A binder for this site on an FMN-binding protein from Kiritimatiellota faces a mixed chemical problem. Helices and neighbouring loops set greasy side chains among charged and polar ones, many of them acidic. Covering the greasy groups can favor association, but any polar group stripped of water along the way needs a new partner.

Target sequence: MNSKCRQILLLIWLSLAGLSQSGVASDSFVQGVLGELPAEEKILLRGEVLDAIRTVYGNRYPASSVSYWEKAGRRVWILKSRGKHGYVEAGFVTEAERLVRVRVLDSKEVRGKVIETERFLKQFVGSGLDETHQLDQRVDGVSGATVSVNALKKMALVALVLDSFVSDGISPCL

The starting binder is a nanobody with this sequence: QVQLVESGGGLVQPGRSLRLSCAASGYDFSISIMAWYRQAPGKQRELVASILAERIAKYADSVKGRFTISRDNGKNTVYLQMNSLKPEDTAVYYCNVGLGEYWGQGTQVTVSS

Modelled complex:
Amino acid sequence: MNSKCRQILLLIWLSLAGLSQSGVASDSFVQGVLGELPAEEKILLRGEVLDAIRTVYGNRYPASSVSYWEKAGRRVWILKSRGKHGYVEAGFVTEAERLVRVRVLDSKEVRGKVIETERFLKQFVGSGLDETHQLDQRVDGVSGATVSVNALKKMALVALVLDSFVSDGISPCL
Amino acid sequence: QVQLVESGGGLVQPGRSLRLSCAASGYDFSISIMAWYRQAPGKQRELVASILAERIAKYADSVKGRFTISRDNGKNTVYLQMNSLKPEDTAVYYCNVGLGEYWGQGTQVTVSS
């Protein structure tokens, strides 16, 4: 991150203190995936980034920025989406424009525990964006958990779209 | 009323290049996916390239590395740069918005010696 971007993020951080802070579960996931905990970065959901997110998410994403961590071409994205009984927070790992891991970090879903299993979540591994900007792999739903599965699919699309923006050199600050 | 107007088609020799343009009006395309489709004689219309925002482009396998889609949301225009054209690229090319929601009238591209 260049010094101009760090200065802008610092000013935004001070004015937005308390809006979003990574927790212990998020930091542990990042540490486990990257082998260290690099400086947290944020991408603001404004301009063309916001337009793209609205298109693939289908509604307003429930935050004004998304946190990510990066090392050696691998990025960890912490995302949230509304489920049936509250928000689902999950970590998405991207590398070479593909998902390589997904983990549910926090969820208030009563019937959504199957979506937290590695057996279910591995269906996302290897996914990228197809020619219609949807996931290029099938994710089988779970009866009684449709809302939670759709939330994870939307978050996966958001992660892949944001990863494309950062890979193309779009400034994370603006 | 949404209007999509394609231009830039023509007859060219194999190996040459063409650049298609599609001017859009009556709709805010900054949010939507814009795309190029093509239809060869006797074949179904197929997706050639699509772009989300001004940056996230996807391509059919048959055109990867040869074709480039781009858009300028300030001008409400989408482009298709077609390099290294082959006879099998001969088709009517259609501008599309919204994954089939709105179509242009098409522009003919013919690649023949």

Residues are numbered sequentially along each chain, without an antibody numbering scheme. All structures and outcomes here are predictions, with no binding measurements behind them. Each trial swaps one or two binder residues in the working design, the best one so far, and is compared with it.

## Trial 1: R55Y

With R55Y in CDR2, the modelled interaction gets weaker. The binder's arginine forms a salt bridge with target E48 and lies against target F165 and I170. Tyrosine can cover greasy groups but has no positive charge, a likely drawback beside a glutamate. The variant has no reliable pose, so its contacts are unknown, and R55 stays.

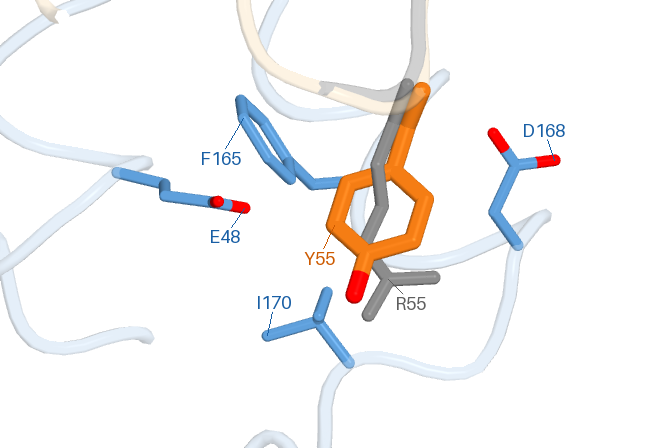
R55Y near target E48, F165, D168 and I170, with the old side chain in gray, the new one in orange and target residues in blue. Here and below, any dashes link polar atoms that lie close in one sampled model; the description keeps to bonds found in a majority of the models.

## Trial 2: I33Y

The CDR1 swap I33Y underperforms in silico. Isoleucine rests against target T55 and H133, between a helix and a loop. A long aromatic side chain may fit poorly there, although the model cannot place the variant well enough to show this. I33 is kept.

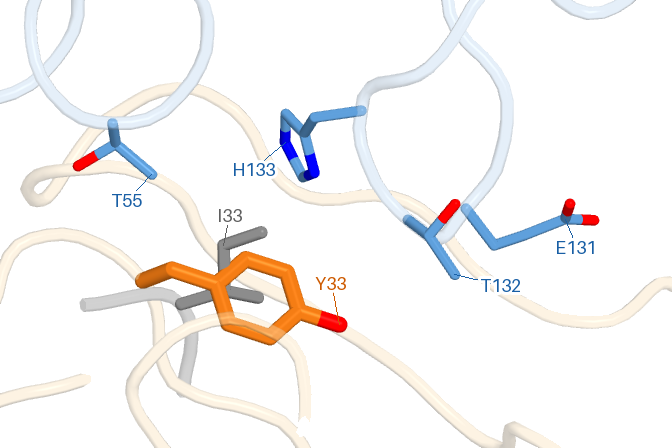
I33Y with target T55, E131, T132 and H133.

## Trial 3: S30V and I56M

Combining S30V in CDR1 with I56M in CDR2 strengthens the modelled interaction. Serine only grazes target D51, whereas valine sits against it. At binder position 56, isoleucine touches target H133, V161, S164 and F165. Methionine keeps V161 and F165, and its backbone forms a hydrogen bond with H133.

Nearby, binder L52 gains contact with target V56 and V161, and binder A53 with target A52. Flexible, unbranched methionine may let CDR2 settle more closely onto this hydrophobic patch, but neither swap can be credited separately. Both enter the working design.

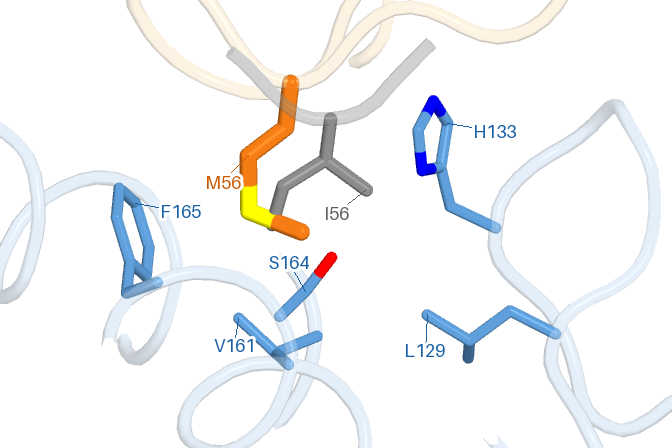
I56M with target L129, H133, V161, S164 and F165.

## Trial 4: L99P

L99P, in CDR3, makes the nanobody more likely to bind, by the model. Leucine touches target Q134 in the working design, while proline makes no lasting contact with the target. Binder I31 also trades its backbone hydrogen bond to target T55 for a packing contact.

These contacts do not explain the gain. Proline restricts the backbone and might steady a useful loop shape, but that is conjecture. P99 is carried forward.

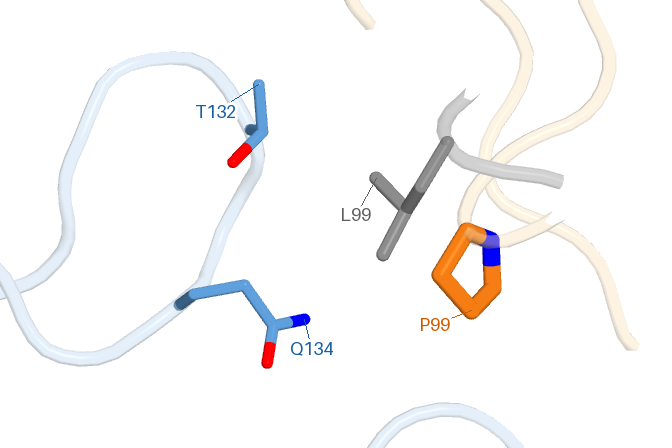
L99P with target T132 and Q134.

## Trial 5: K58Y

The CDR2 swap K58Y weakens the modelled interaction. Lysine runs along the target loop, touching L129, D130, E131 and H133, and tyrosine retains only E131. A flexible chain with a positive tip probably follows this acidic loop better than a rigid, neutral ring. K58 remains.

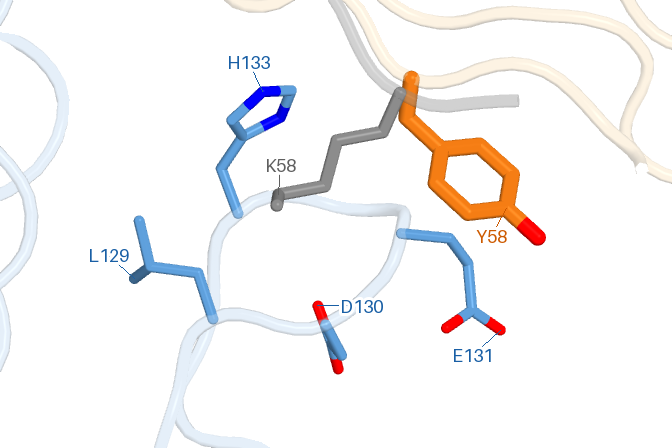
K58Y with target L129, D130, E131 and H133.

## Trial 6: Y59N

Y59N leaves the modelled interaction essentially unchanged. Both side chains at this CDR2 position only brush target E131, so even a considerable change in size has little interface to disturb. The working design keeps Y59.

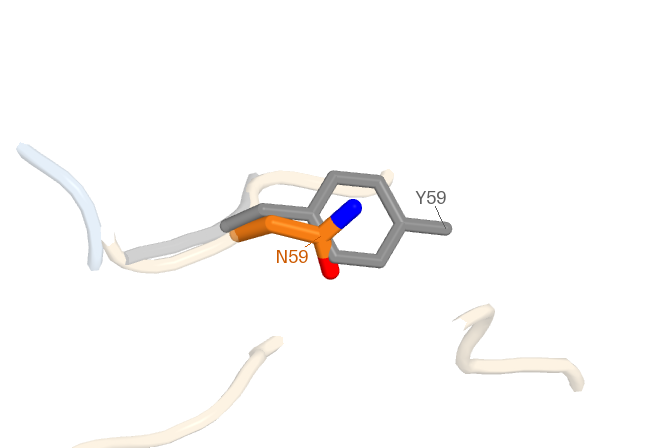
Y59N, with no target residue close enough to be drawn.

## Trial 7: R55N

With R55N, the binder is much less likely to bind, by the model. Arginine contacts target E48 and F165 and pairs its charge with E48. Short, neutral asparagine makes only glancing contact with target E48 and D168. Taken with R55Y, this suggests that the position needs positive charge on a long side chain, and R55 is retained.

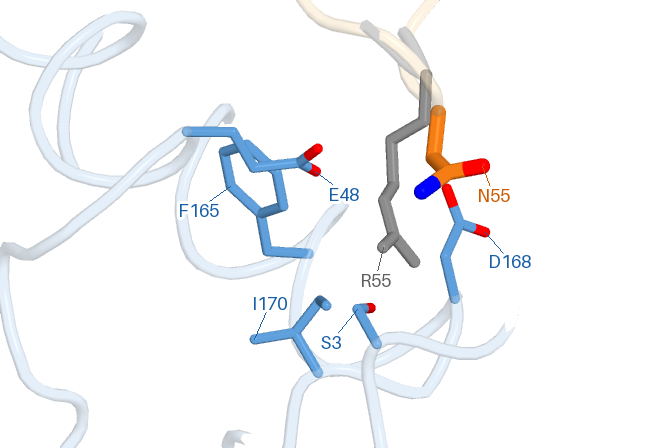
R55N with target E48, F165, D168 and I170.

## Trial 8: M56R

M56R underperforms by a wide margin in silico. Arginine keeps the backbone hydrogen bond to target H133 and the contact with F165, and adds a hydrogen bond to S164 and a salt bridge with D168. However, it loses methionine's contact with target V161.

The rest of the interface shifts too. Binder I33, L47 and A53 gain contacts, while I31 loses target T55 and K58 loses target L129. The likely lesson is that new polar bonds do not repay the cost of putting a charge on a hydrophobic patch. M56 stays.

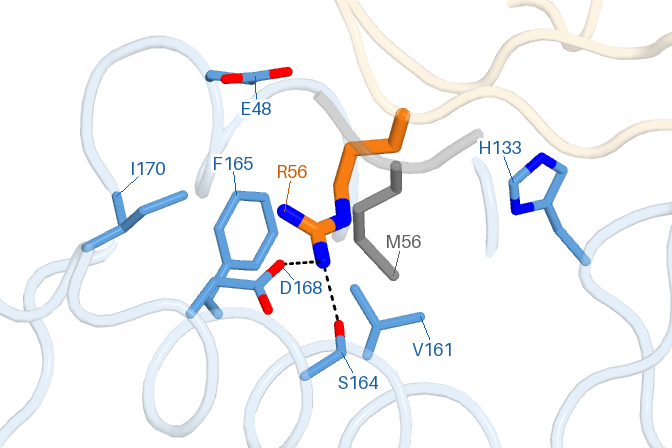
M56R with target H133, V161, S164, F165 and D168.

## Trial 9: A53W and Y59A

Together, the CDR2 swaps A53W and Y59A make the modelled interaction far weaker. Binder A53 sits against target A52, and Y59 lies at the fringe near target E131. No dependable pose emerges for the variant. Since position 59 tolerates asparagine, crowding by tryptophan is the more natural suspect, but Y59A is not tested alone. Neither swap is adopted.

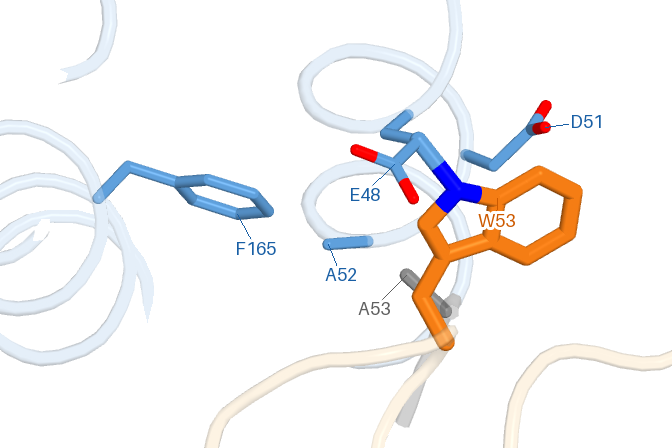
A53W with target E48, D51, A52 and F165.

## Trial 10: S50L

Predicted binding falls sharply with S50L. This CDR2 serine forms hydrogen bonds with the backbone of target E131 and with target H133. Leucine is larger and has no hydroxyl, so it probably crowds the loop while leaving those groups without a partner. The model finds no convincing placement for the variant, and S50 is kept.

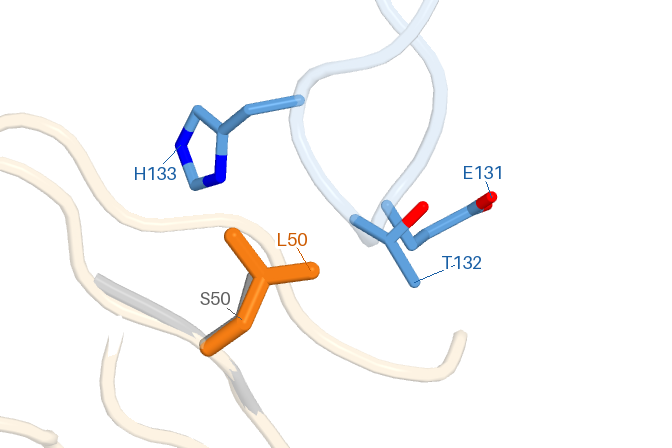
S50L, with the variant laid onto the earlier design's pose, beside target E131, T132 and H133.

## Trial 11: S50R

S50R leaves the binder far less likely to bind, by the model. Arginine can donate hydrogen bonds and might seem suited to an acidic loop, yet serine's links to target E131 and H133 give way to an uncertain pose. With a greasy and a charged replacement both faring badly, small size and a well-placed hydroxyl appear to matter. S50 again remains.

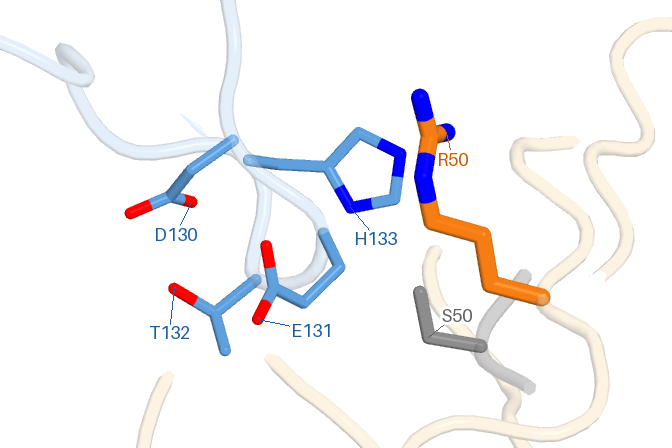
S50R with target D130, E131, T132 and H133.

## Trial 12: I31D and I51Y

Pairing I31D in CDR1 with I51Y in CDR2 greatly weakens the modelled interaction. Binder I31 lies against target R54 and T55, and aspartate replaces that packing with a salt bridge to R54. Binder position 51 only skims target H133 before and after. Elsewhere, binder K58 loses target L129, while binder E54 is no longer close to the like charge of target E48.

The electrostatic changes look favorable but evidently do not suffice. Lost packing or a CDR2 disturbed by tyrosine could be responsible, and the pair does not separate them. Both swaps are dropped.

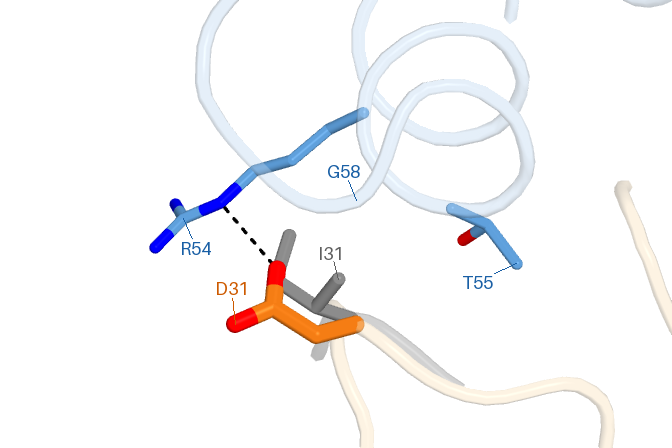
I31D, with the old binder laid onto the new pose, beside target R54, T55 and G58.

## Trial 13: I33T

I33T falls far behind the working design in silico. Isoleucine contacts target T55, while the threonine variant cannot be placed with confidence. Threonine has the same branching but is smaller and more polar. Alongside I33Y, the result suggests a need for a medium-sized aliphatic side chain, and I33 stays.

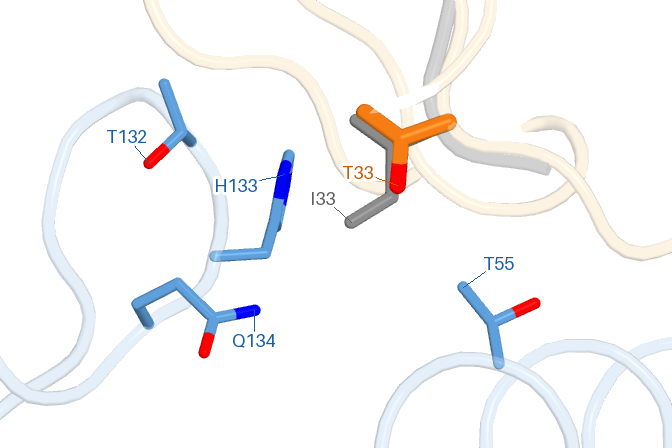
I33T with target T55, T132, H133 and Q134.

## Trial 14: I31T and I51L

The binder carrying I31T and I51L is less likely to bind, by the model. Threonine hardly reaches target R54 and T55, which isoleucine covers, and binder position 51 remains marginal to target H133. Binder I33 gains contact with H133 and A53 with target F165, but M56 loses its backbone hydrogen bond to H133. Reduced coverage of the helix is a plausible cause, though I51L may contribute. Neither swap is kept.

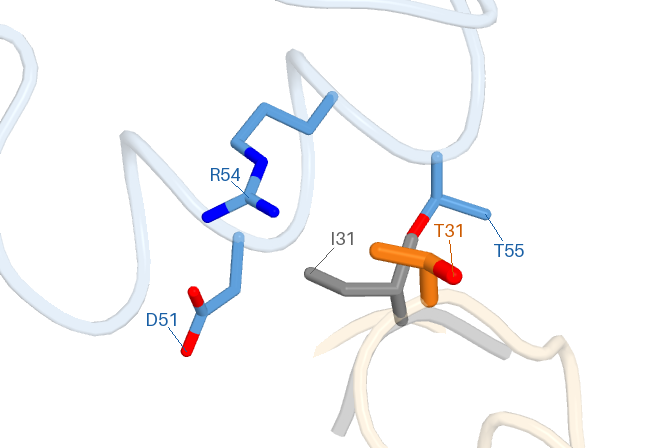
I31T with target D51, R54 and T55.

## Trial 15: I31H

On its own, I31H outperforms the working design in silico. Isoleucine touches target R54 and T55. Histidine keeps R54, lies against target D51 and forms a hydrogen bond with it, although binder R55 loses some packing with target E48.

The ring seems to suit this charged helix face because it offers both a broad surface and a hydrogen-bond donor. The shorter aspartate and threonine, each tried with a second swap, cover less. H31 joins the working design.

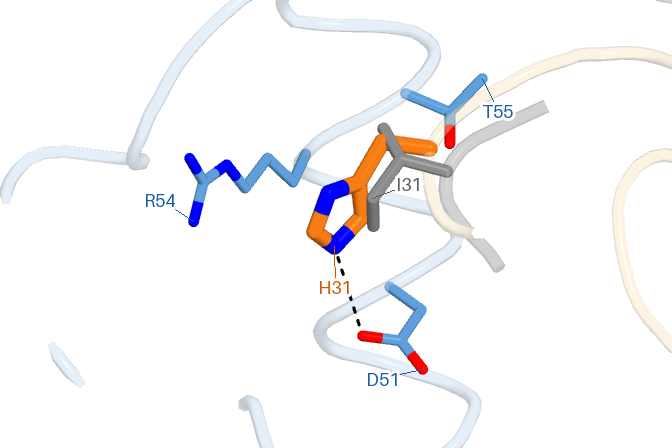
I31H with target D51, R54 and T55.

## Trial 16: D28N and L52I

The modelled interaction becomes much weaker with D28N in CDR1 and L52I in CDR2. Binder position 28 has no persistent target contact in either form. Binder L52 touches target A52, T55, V56, H133 and V161, and isoleucine loses both valines.

Binder H31, A53 and R55 gain contacts, but V30 loses target D51, I33 loses target T55 and M56 loses target S164. Isoleucine branches closer to the backbone and may not reach as deeply as leucine. That makes L52I the likelier cause, although it is not isolated, and both swaps are discarded.

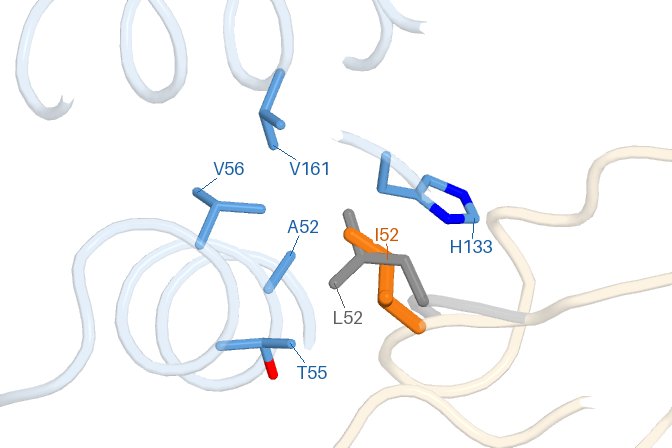
L52I with target A52, T55, V56, H133 and V161.

## The resulting design

The best design overall comes from trial 15 and carries S30V, I31H, I56M and L99P. It has a confidently modelled interface and far outperforms the starting nanobody in silico.

Final sequence: QVQLVESGGGLVQPGRSLRLSCAASGYDFVHSIMAWYRQAPGKQRELVASILAERMAKYADSVKGRFTISRDNGKNTVYLQMNSLKPEDTAVYYCNVGPGEYWGQGTQVTVSS

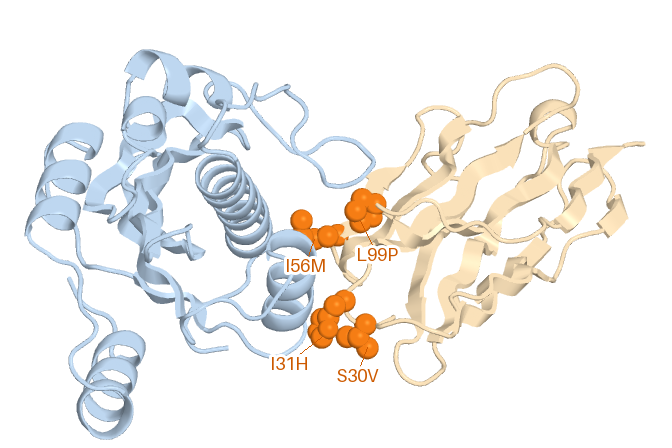
The whole final complex, with the target in pale blue, the binder in pale orange and the side chains that differ from the start as orange spheres.

The predictions favor a hydrophobic centre supplied by CDR2, with binder L52 reaching target V56 and V161, and binder M56 covering target V161 and F165. Beside it, they favor medium-sized, aliphatic I33 against target T55 and H133, and small S50 forming hydrogen bonds to the target's E131 backbone and H133.

Around that centre, the target's acidic groups are best met in the model by long, positive side chains: binder R55 at E48 and binder K58 along D130 and E131. Binder H31 offers a ring and a hydrogen bond to target D51, with binder V30 alongside. Proline is favored over leucine at binder position 99 without steady contact, and position 59 tolerates asparagine.

The predictions argue against enlarging S50, replacing I33 with tyrosine or threonine, removing the charge at binder positions 55 or 58, and introducing one at 56. Paired swaps also counsel caution over bulk at binder position 53, altered branching at 52 and short side chains at 31. In these models, an added salt bridge does not make up for a poorer fit.